Nanobody variants against Ribonuclease 3

The target is the RNase III domain of Ribonuclease 3 from Azorhizobium caulinodans.

Target sequence: FAALEARLGHSFADRSHLVLALTHISSVKGQAVRVRSYQRLEFLGDHVLGSVVSHMLYAAFPKAEEGELSRRLAELVREEACAEVAQDMGLGPYLRLGPGEAQSGARQRRAILADVAEAVVAAVYLDGG

Starting nanobody, numbered sequentially along the chain: QLQLVESGGGLVQAGGSMRLSCAASGSIFFKIDGWHRQAPGKQRELVAAIVRHLLNYDDSVKGRFTISRDNTKNTVYLQMNSLKVEDTAVYYCARTVFTIFGPETYWGQGTQVTVSS

A model of the two together, with the target as the first chain:
Amino acid sequence: FAALEARLGHSFADRSHLVLALTHISSVKGQAVRVRSYQRLEFLGDHVLGSVVSHMLYAAFPKAEEGELSRRLAELVREEACAEVAQDMGLGPYLRLGPGEAQSGARQRRAILADVAEAVVAAVYLDGG
Amino acid sequence: QLQLVESGGGLVQAGGSMRLSCAASGSIFFKIDGWHRQAPGKQRELVAAIVRHLLNYDDSVKGRFTISRDNTKNTVYLQMNSLKVEDTAVYYCARTVFTIFGPETYWGQGTQVTVSS
Repeated sequence: FAALEARLGHSFADRSHLVLALTHISSVKGQAVRVRSYQRLEFLGDHVLGSVVSHMLYAAFPKAEEGELSRRLAELVREEACAEVAQDMGLGPYLRLGPGEAQSGARQRRAILADVAEAVVAAVYLDGG
Repeated sequence: QLQLVESGGGLVQAGGSMRLSCAASGSIFFKIDGWHRQAPGKQRELVAAIVRHLLNYDDSVKGRFTISRDNTKNTVYLQMNSLKVEDTAVYYCARTVFTIFGPETYWGQGTQVTVSS
């Protein structure tokens, strides 16, 4: 994980959050699979990401009205943008997938990469970064 | 640590052009890259900023200055055209990284731009 932490710009005190953020539901067996995969972190990360990017836009465009800020926020946090961020960070190789999902090309699937990017944002948030 | 290294300043005649460069280390995905300037006796002010494809310029430089970024070189540029004496200042490259706990700004050392009449 050291190489990934370097690319993230964050060294985890507790890597369990990062491991969970990288755990696709297809790799988990038994009960509570949605709790033991990245779904809850994705939920949190969606809101954390929105807050961080909103602050960024507020600071960068002090003359822009709230409607323009809202449109720009949607553009920067939509699935395509989050997937590009996940690809640039090299998250795909670190995904924990079940065999069928891995063989189907899930490591490159845009929707999964976007979800994982949000889950990783949440993992950094919980670790105090 | 994030490091910013500026180059390209100096002396130029009014009406001339100059390009400033800022090499940044590291890869942080929620950031604003920008150029600020500080004239003698004045506060540091924003000149231009870039957020991915979105650009912001101070009104005093619109149409004359252009901020751009080369992601392959991790380098941010400020192309300054039609320079005026009032553009004389120390120019600073800055990167503001937005974390979940707030912004953190990293500054370069500054480069002097002097526009002579």

All structures and changes in binding described here are computed predictions, not measurements.

1. Statement: F29M/L54N is predicted to impair recognition relative to the baseline, the best design so far. True? Result: True, modelled recognition suffers. In the starting binder, CDR1 Phe29 rests on the target's helical Val85 and Met89, and CDR2 Leu54 on target Phe61 and Arg72. The mutant has no reliable placement. Polar asparagine may suit the surface beside Phe61 poorly, but the two effects cannot be separated.

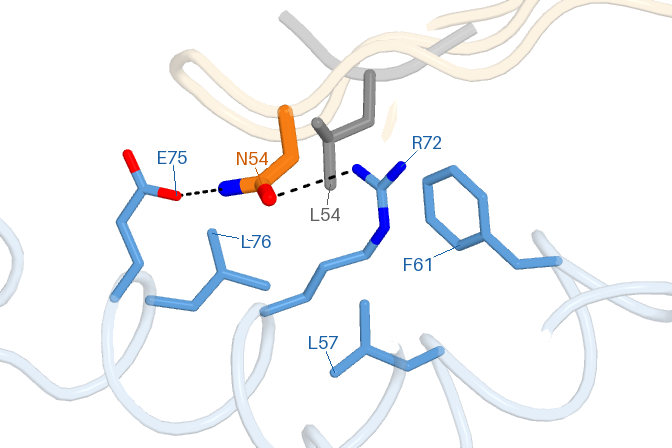
L54N near target Phe61, Arg72 and Leu76, with the old side chain gray, the new one orange and target residues blue. These views use one predicted model apiece and draw its polar contacts as dashes; the text counts only contacts that most of the models share.

2. What would you expect from applying I28A/F101H? Result: Expect roughly unchanged binding, so the baseline stays. In CDR1, Ile28 grazes target Gly9, whereas Ala28 forms a backbone-to-backbone hydrogen bond with target Arg7. In CDR3, Phe101 lies against target Gly128 and Gly129, whereas His101 finds no lasting partner. Gains and losses may cancel.

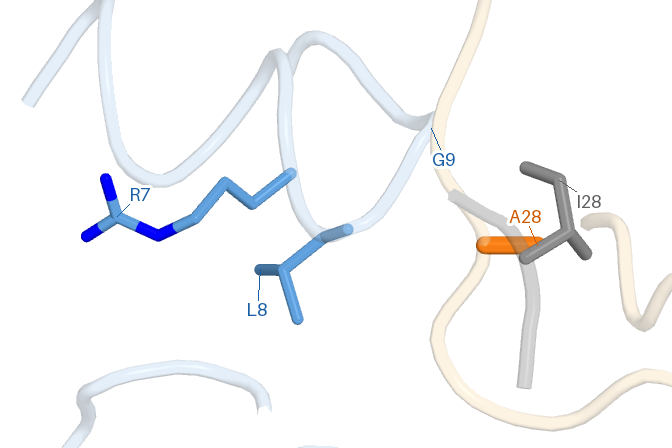
I28A beside target Arg7, Leu8 and Gly9.

3. True or false: L54A/F98Y is predicted to bind less tightly than the baseline. Result: True, computed binding is weaker. Alanine shortens the side chain that meets target Phe61 and Arg72, while tyrosine adds a hydroxyl to the CDR3 ring lying on target His55, Met56 and Ala59. The mutant's position is uncertain, and either replacement could be responsible.

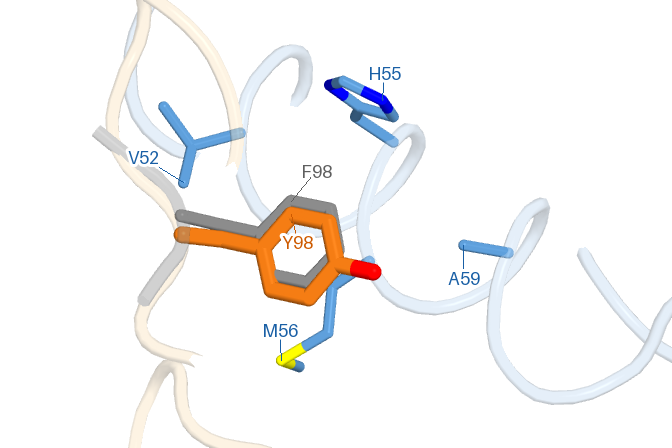
F98Y beside target His55, Met56 and Ala59.

4. With F98S/F101Y, is the binder expected to become less sticky toward the target? Result: Yes, it is predicted to be less sticky. Serine removes the ring covering target His55, Met56 and Ala59, and tyrosine makes the ring beside target Gly128 and Gly129 more polar. Lost nonpolar contact is a plausible cause, though no dependable bound structure emerges.

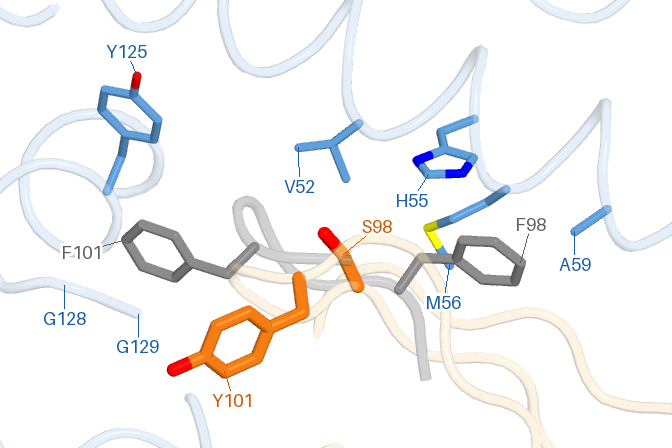
F98S/F101Y with target His55, Met56, Gly128 and Gly129.

5. Is V51G/L55Y predicted to be worse at binding than the baseline? Result: Yes, it is modelled as worse. CDR2 Val51 only brushes target Met56, Ala60, Phe61 and Leu76, and binder Leu55 skims the same Phe61. Such light contacts explain little, and the mutant cannot be placed reliably. Glycine might loosen the loop.

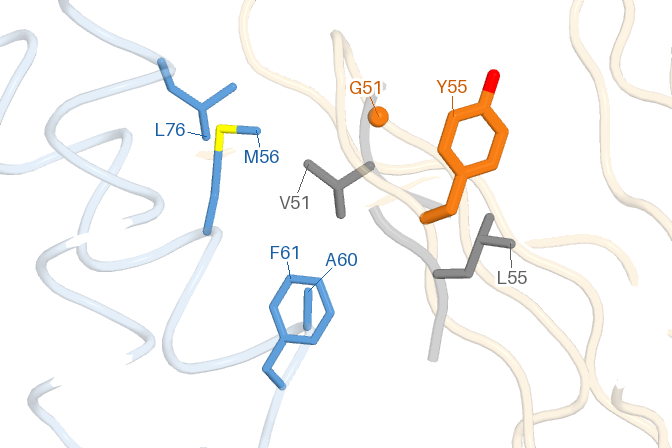
V51G/L55Y near target Met56, Ala60, Phe61 and Leu76.

6. What is the expected binding outcome of R52Y/F98Q? Result: Binding is predicted to diminish. CDR2 Arg52 leans on target Leu76 and hydrogen-bonds to its backbone, an arrangement that rigid tyrosine may not reproduce. Glutamine at binder position 98 offers a polar amide where a ring covered target Met56. With no trustworthy mutant complex, neither explanation can be singled out.

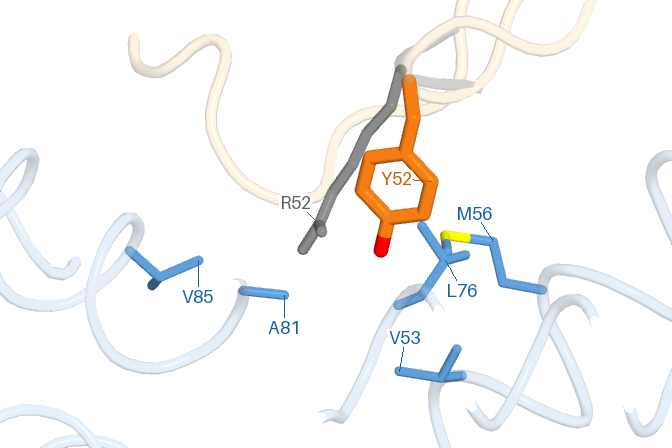
R52Y, laid onto the baseline's pose, near target Leu76, Ala81 and Val85.

7. Statement: F29V/I100P is predicted to impair recognition of the target. True? Result: Not true; modelled recognition improves, and this mutant becomes the baseline. Binder Val29 keeps target Met89, trades Val85 for Arg7 and Asp88, and makes a backbone hydrogen bond with Arg7. In CDR3, Ile100 met target Tyr125 and Gly129; Pro100 sits against Val48, Val52, Val124 and Tyr125, a hydrophobic patch that may suit its compact ring. Binder Arg52 also exchanges its hydrogen bond to target Leu76 for a salt bridge with Glu84. Neither replacement can take sole credit.

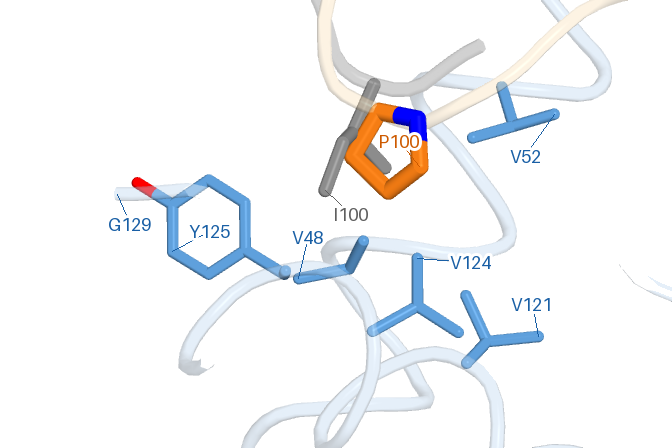
I100P among target Val48, Val52, Val124 and Tyr125.

8. What would you expect if F98I were applied to the binder? Result: Expect weaker binding. Binder Phe98 covers target His55 and Met56, but Ile98 meets target Val52 instead, and binder Phe30 loses target Val52 and Met56. Hydrophobicity alone seems insufficient here; a flat ring may fit this helix better than a branched chain.

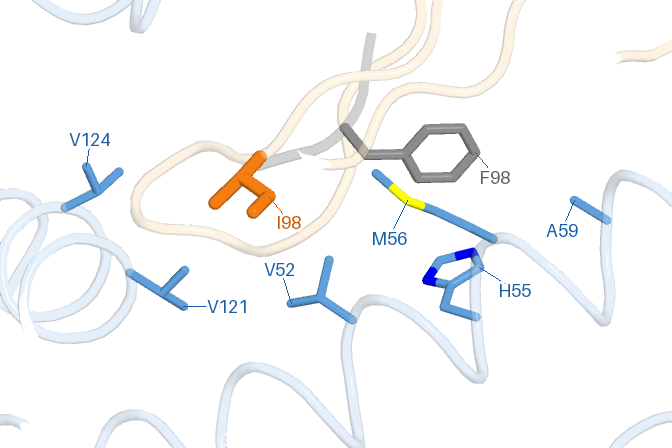
F98I near target Val52, His55 and Met56.

9. True or false: L54A is predicted to bind less tightly than the baseline. Result: True, computed binding is far weaker. Binder Leu54 reaches target Phe61 and Arg72, and with alanine no convincing bound arrangement is found. A methyl group is probably too short to reach them, which suggests that this leucine is an anchor.

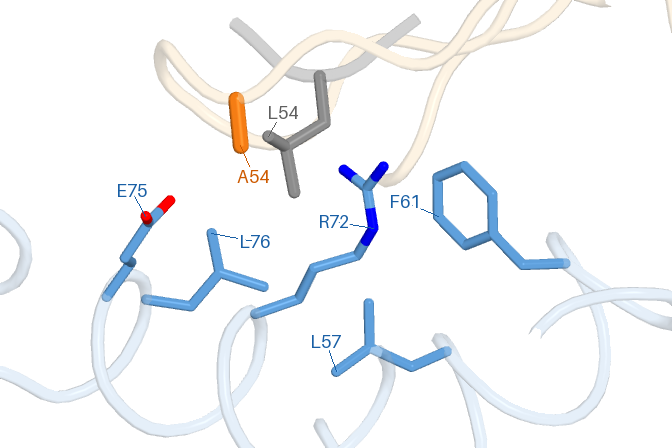
L54A near target Phe61, Arg72 and Leu76.

10. Does I28A make the modelled binder less sticky? Result: No, it is predicted to be stickier, and the replacement is carried forward. Binder Ile28 only grazes target Ala6, Arg7 and Gly9, and Ala28 just brushes that arginine. Neighbouring Val29 loses its backbone hydrogen bond but gains target Val85, while binder Phe30 gains target Val53. Less bulk may let CDR1 settle. In mutant 2, F101H or the different background may have hidden this benefit.

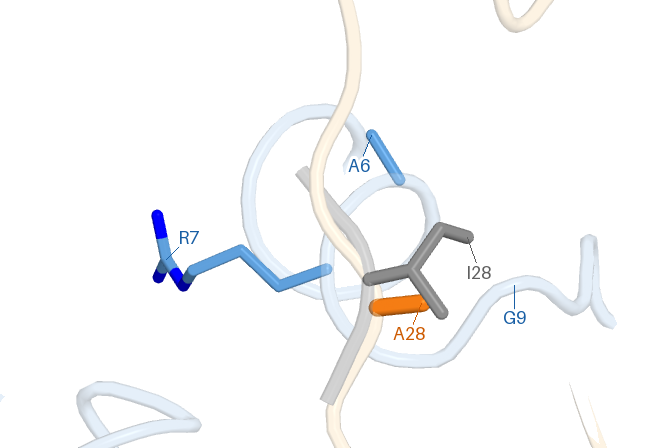
I28A beside target Ala6, Arg7 and Gly9.

11. Is R52I/L55S expected to bind worse than the baseline? Result: Yes, it is predicted to be far worse. Binder position 52 still rests on target Leu76, and position 55 still skims target Phe61, so the local contacts do not explain the drop. Farther away, binder Val29 and Phe30 both lose target Val85. Removing arginine's charge may also matter.

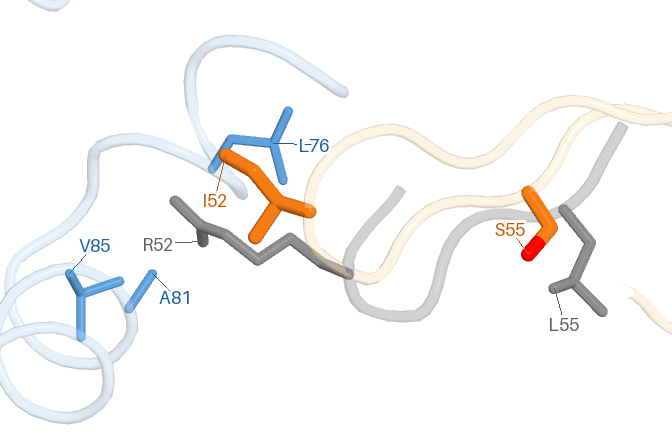
R52I/L55S with target Leu76, Ala81 and Val85.

12. What is the expected binding outcome of K31Y? Result: Predicted binding falls sharply. CDR1 Lys31 has only glancing contact with target Met56, as Tyr31 does with target Met89. However, the whole binder shifts: its Val29, Phe30 and Ile32 lose target Val85, Val52 and Ala59, respectively. The bulky ring may dislodge CDR1, at a cost that new contacts elsewhere do not repay.

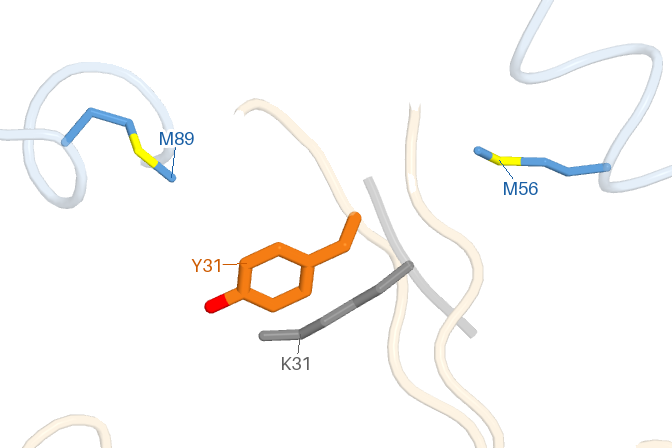
K31Y near target Met56 and Met89.

13. Statement: I32V/P103S is predicted to impair recognition. True? Result: Not true; modelled recognition improves greatly, and both replacements join the baseline. CDR1 Val32 keeps target Met56 and Ala60 but gives up Ala59. In CDR3, Ser103 only brushes target His55, on which proline rested. Binder Val29 regains target Asp88 and Arg7, including the backbone hydrogen bond, while losing Val85. A smaller side chain or a freer CDR3 backbone might ease the fit, but the contacts do not explain so large a gain or show which replacement supplies it.

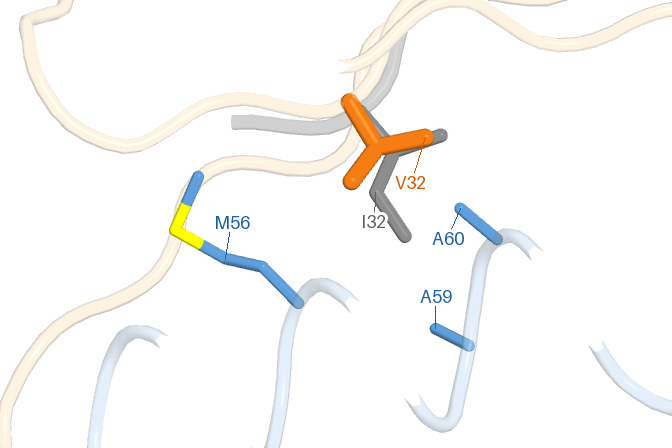
I32V beside target Met56, Ala59 and Ala60.

14. What would you expect from F98S on its own? Result: Expect weaker binding. Binder Phe98 spans target His55, Met56 and Ala59, of which serine retains only Met56. A small polar side chain probably leaves this helix face poorly covered, consistent with the other mutants lacking Phe98.

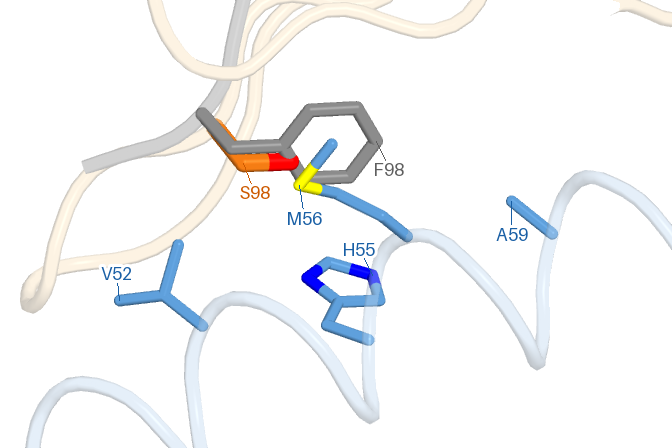
F98S beside target His55, Met56 and Ala59.

15. True or false: F30H/A49L is predicted to bind less tightly than the baseline. Result: True, computed binding weakens. Binder Phe30 nestles among target Leu49, Val52, Met56, Val85, Met89 and Val121; histidine keeps only Val52 and Met56. In the binder's CDR2, position 49 touches target Ala60 as either alanine or leucine. Polar histidine in a hydrophobic pocket is the likelier cause, though it is not tested alone.

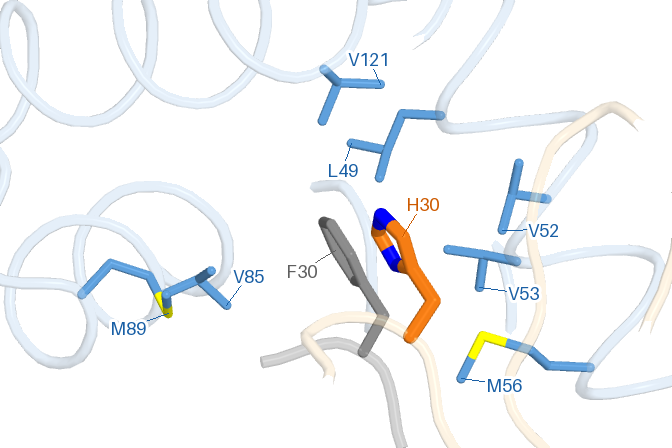
F30H among target Leu49, Val52, Met56, Val85, Met89 and Val121.

16. With P100E/G102L, does the modelled binder become less sticky? Result: Yes, it is predicted to be far less sticky. Binder Pro100 fits against target Val48, Val52, Val124 and Tyr125, whereas glutamate hardly reaches Val52 and Tyr125. Binder Gly102 skims target His55, and leucine there makes no stable contact. A charge probably suits the nonpolar patch poorly, and losing glycine may also restrict the loop.

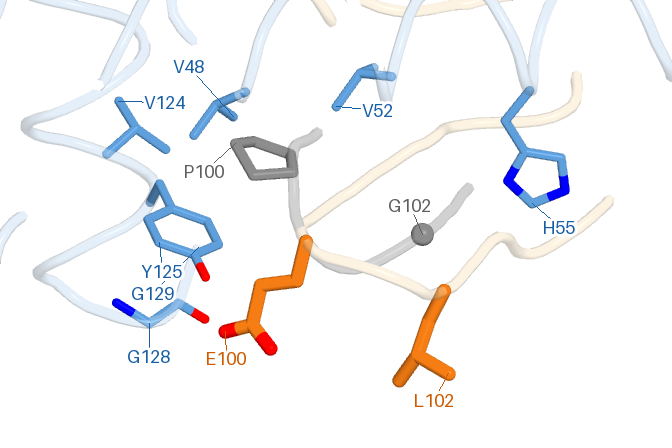
P100E/G102L near target Val48, Val52, His55, Val124 and Tyr125.

The best design overall is mutant 13, which carries I28A/F29V/I32V/I100P/P103S and is predicted to bind far better than the start, with a confidently modelled interface.

Final sequence: QLQLVESGGGLVQAGGSMRLSCAASGSAVFKVDGWHRQAPGKQRELVAAIVRHLLNYDDSVKGRFTISRDNTKNTVYLQMNSLKVEDTAVYYCARTVFTPFGSETYWGQGTQVTVSS

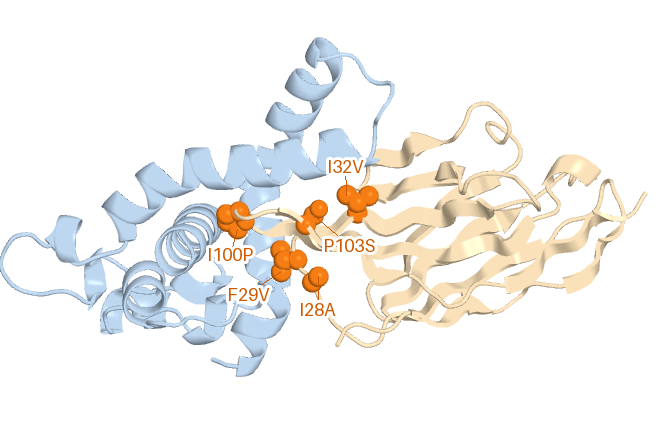
The whole final complex, with the target pale blue, the binder pale orange and side chains that differ from the start as orange spheres.

What does this target want from a binder? The predictions favor close nonpolar coverage of its helices. On the binder, that means phenylalanine at 30 for the pocket around target Val52 and Met89, leucine at 54 against target Phe61 and Arg72, and phenylalanine at 98 across target His55, Met56 and Ala59. Binder Pro100 and Phe101 cover the region around target Val124 and Tyr125. Polar links come from binder Arg52, His53 and Asn56, which pair with target Glu84, Glu75 and the Ala60 backbone, respectively.

The predictions also favor compact CDR1 residues around Phe30: Ala28, Val29 (tested only with Pro100) and Val32 (tested only with Ser103). They disfavor shortening binder Leu54, replacing Phe98 with isoleucine or serine, and putting tyrosine at 31. Less certainly, because the evidence comes from paired replacements, they argue against histidine at 30, a negative charge at 100 and removing Arg52.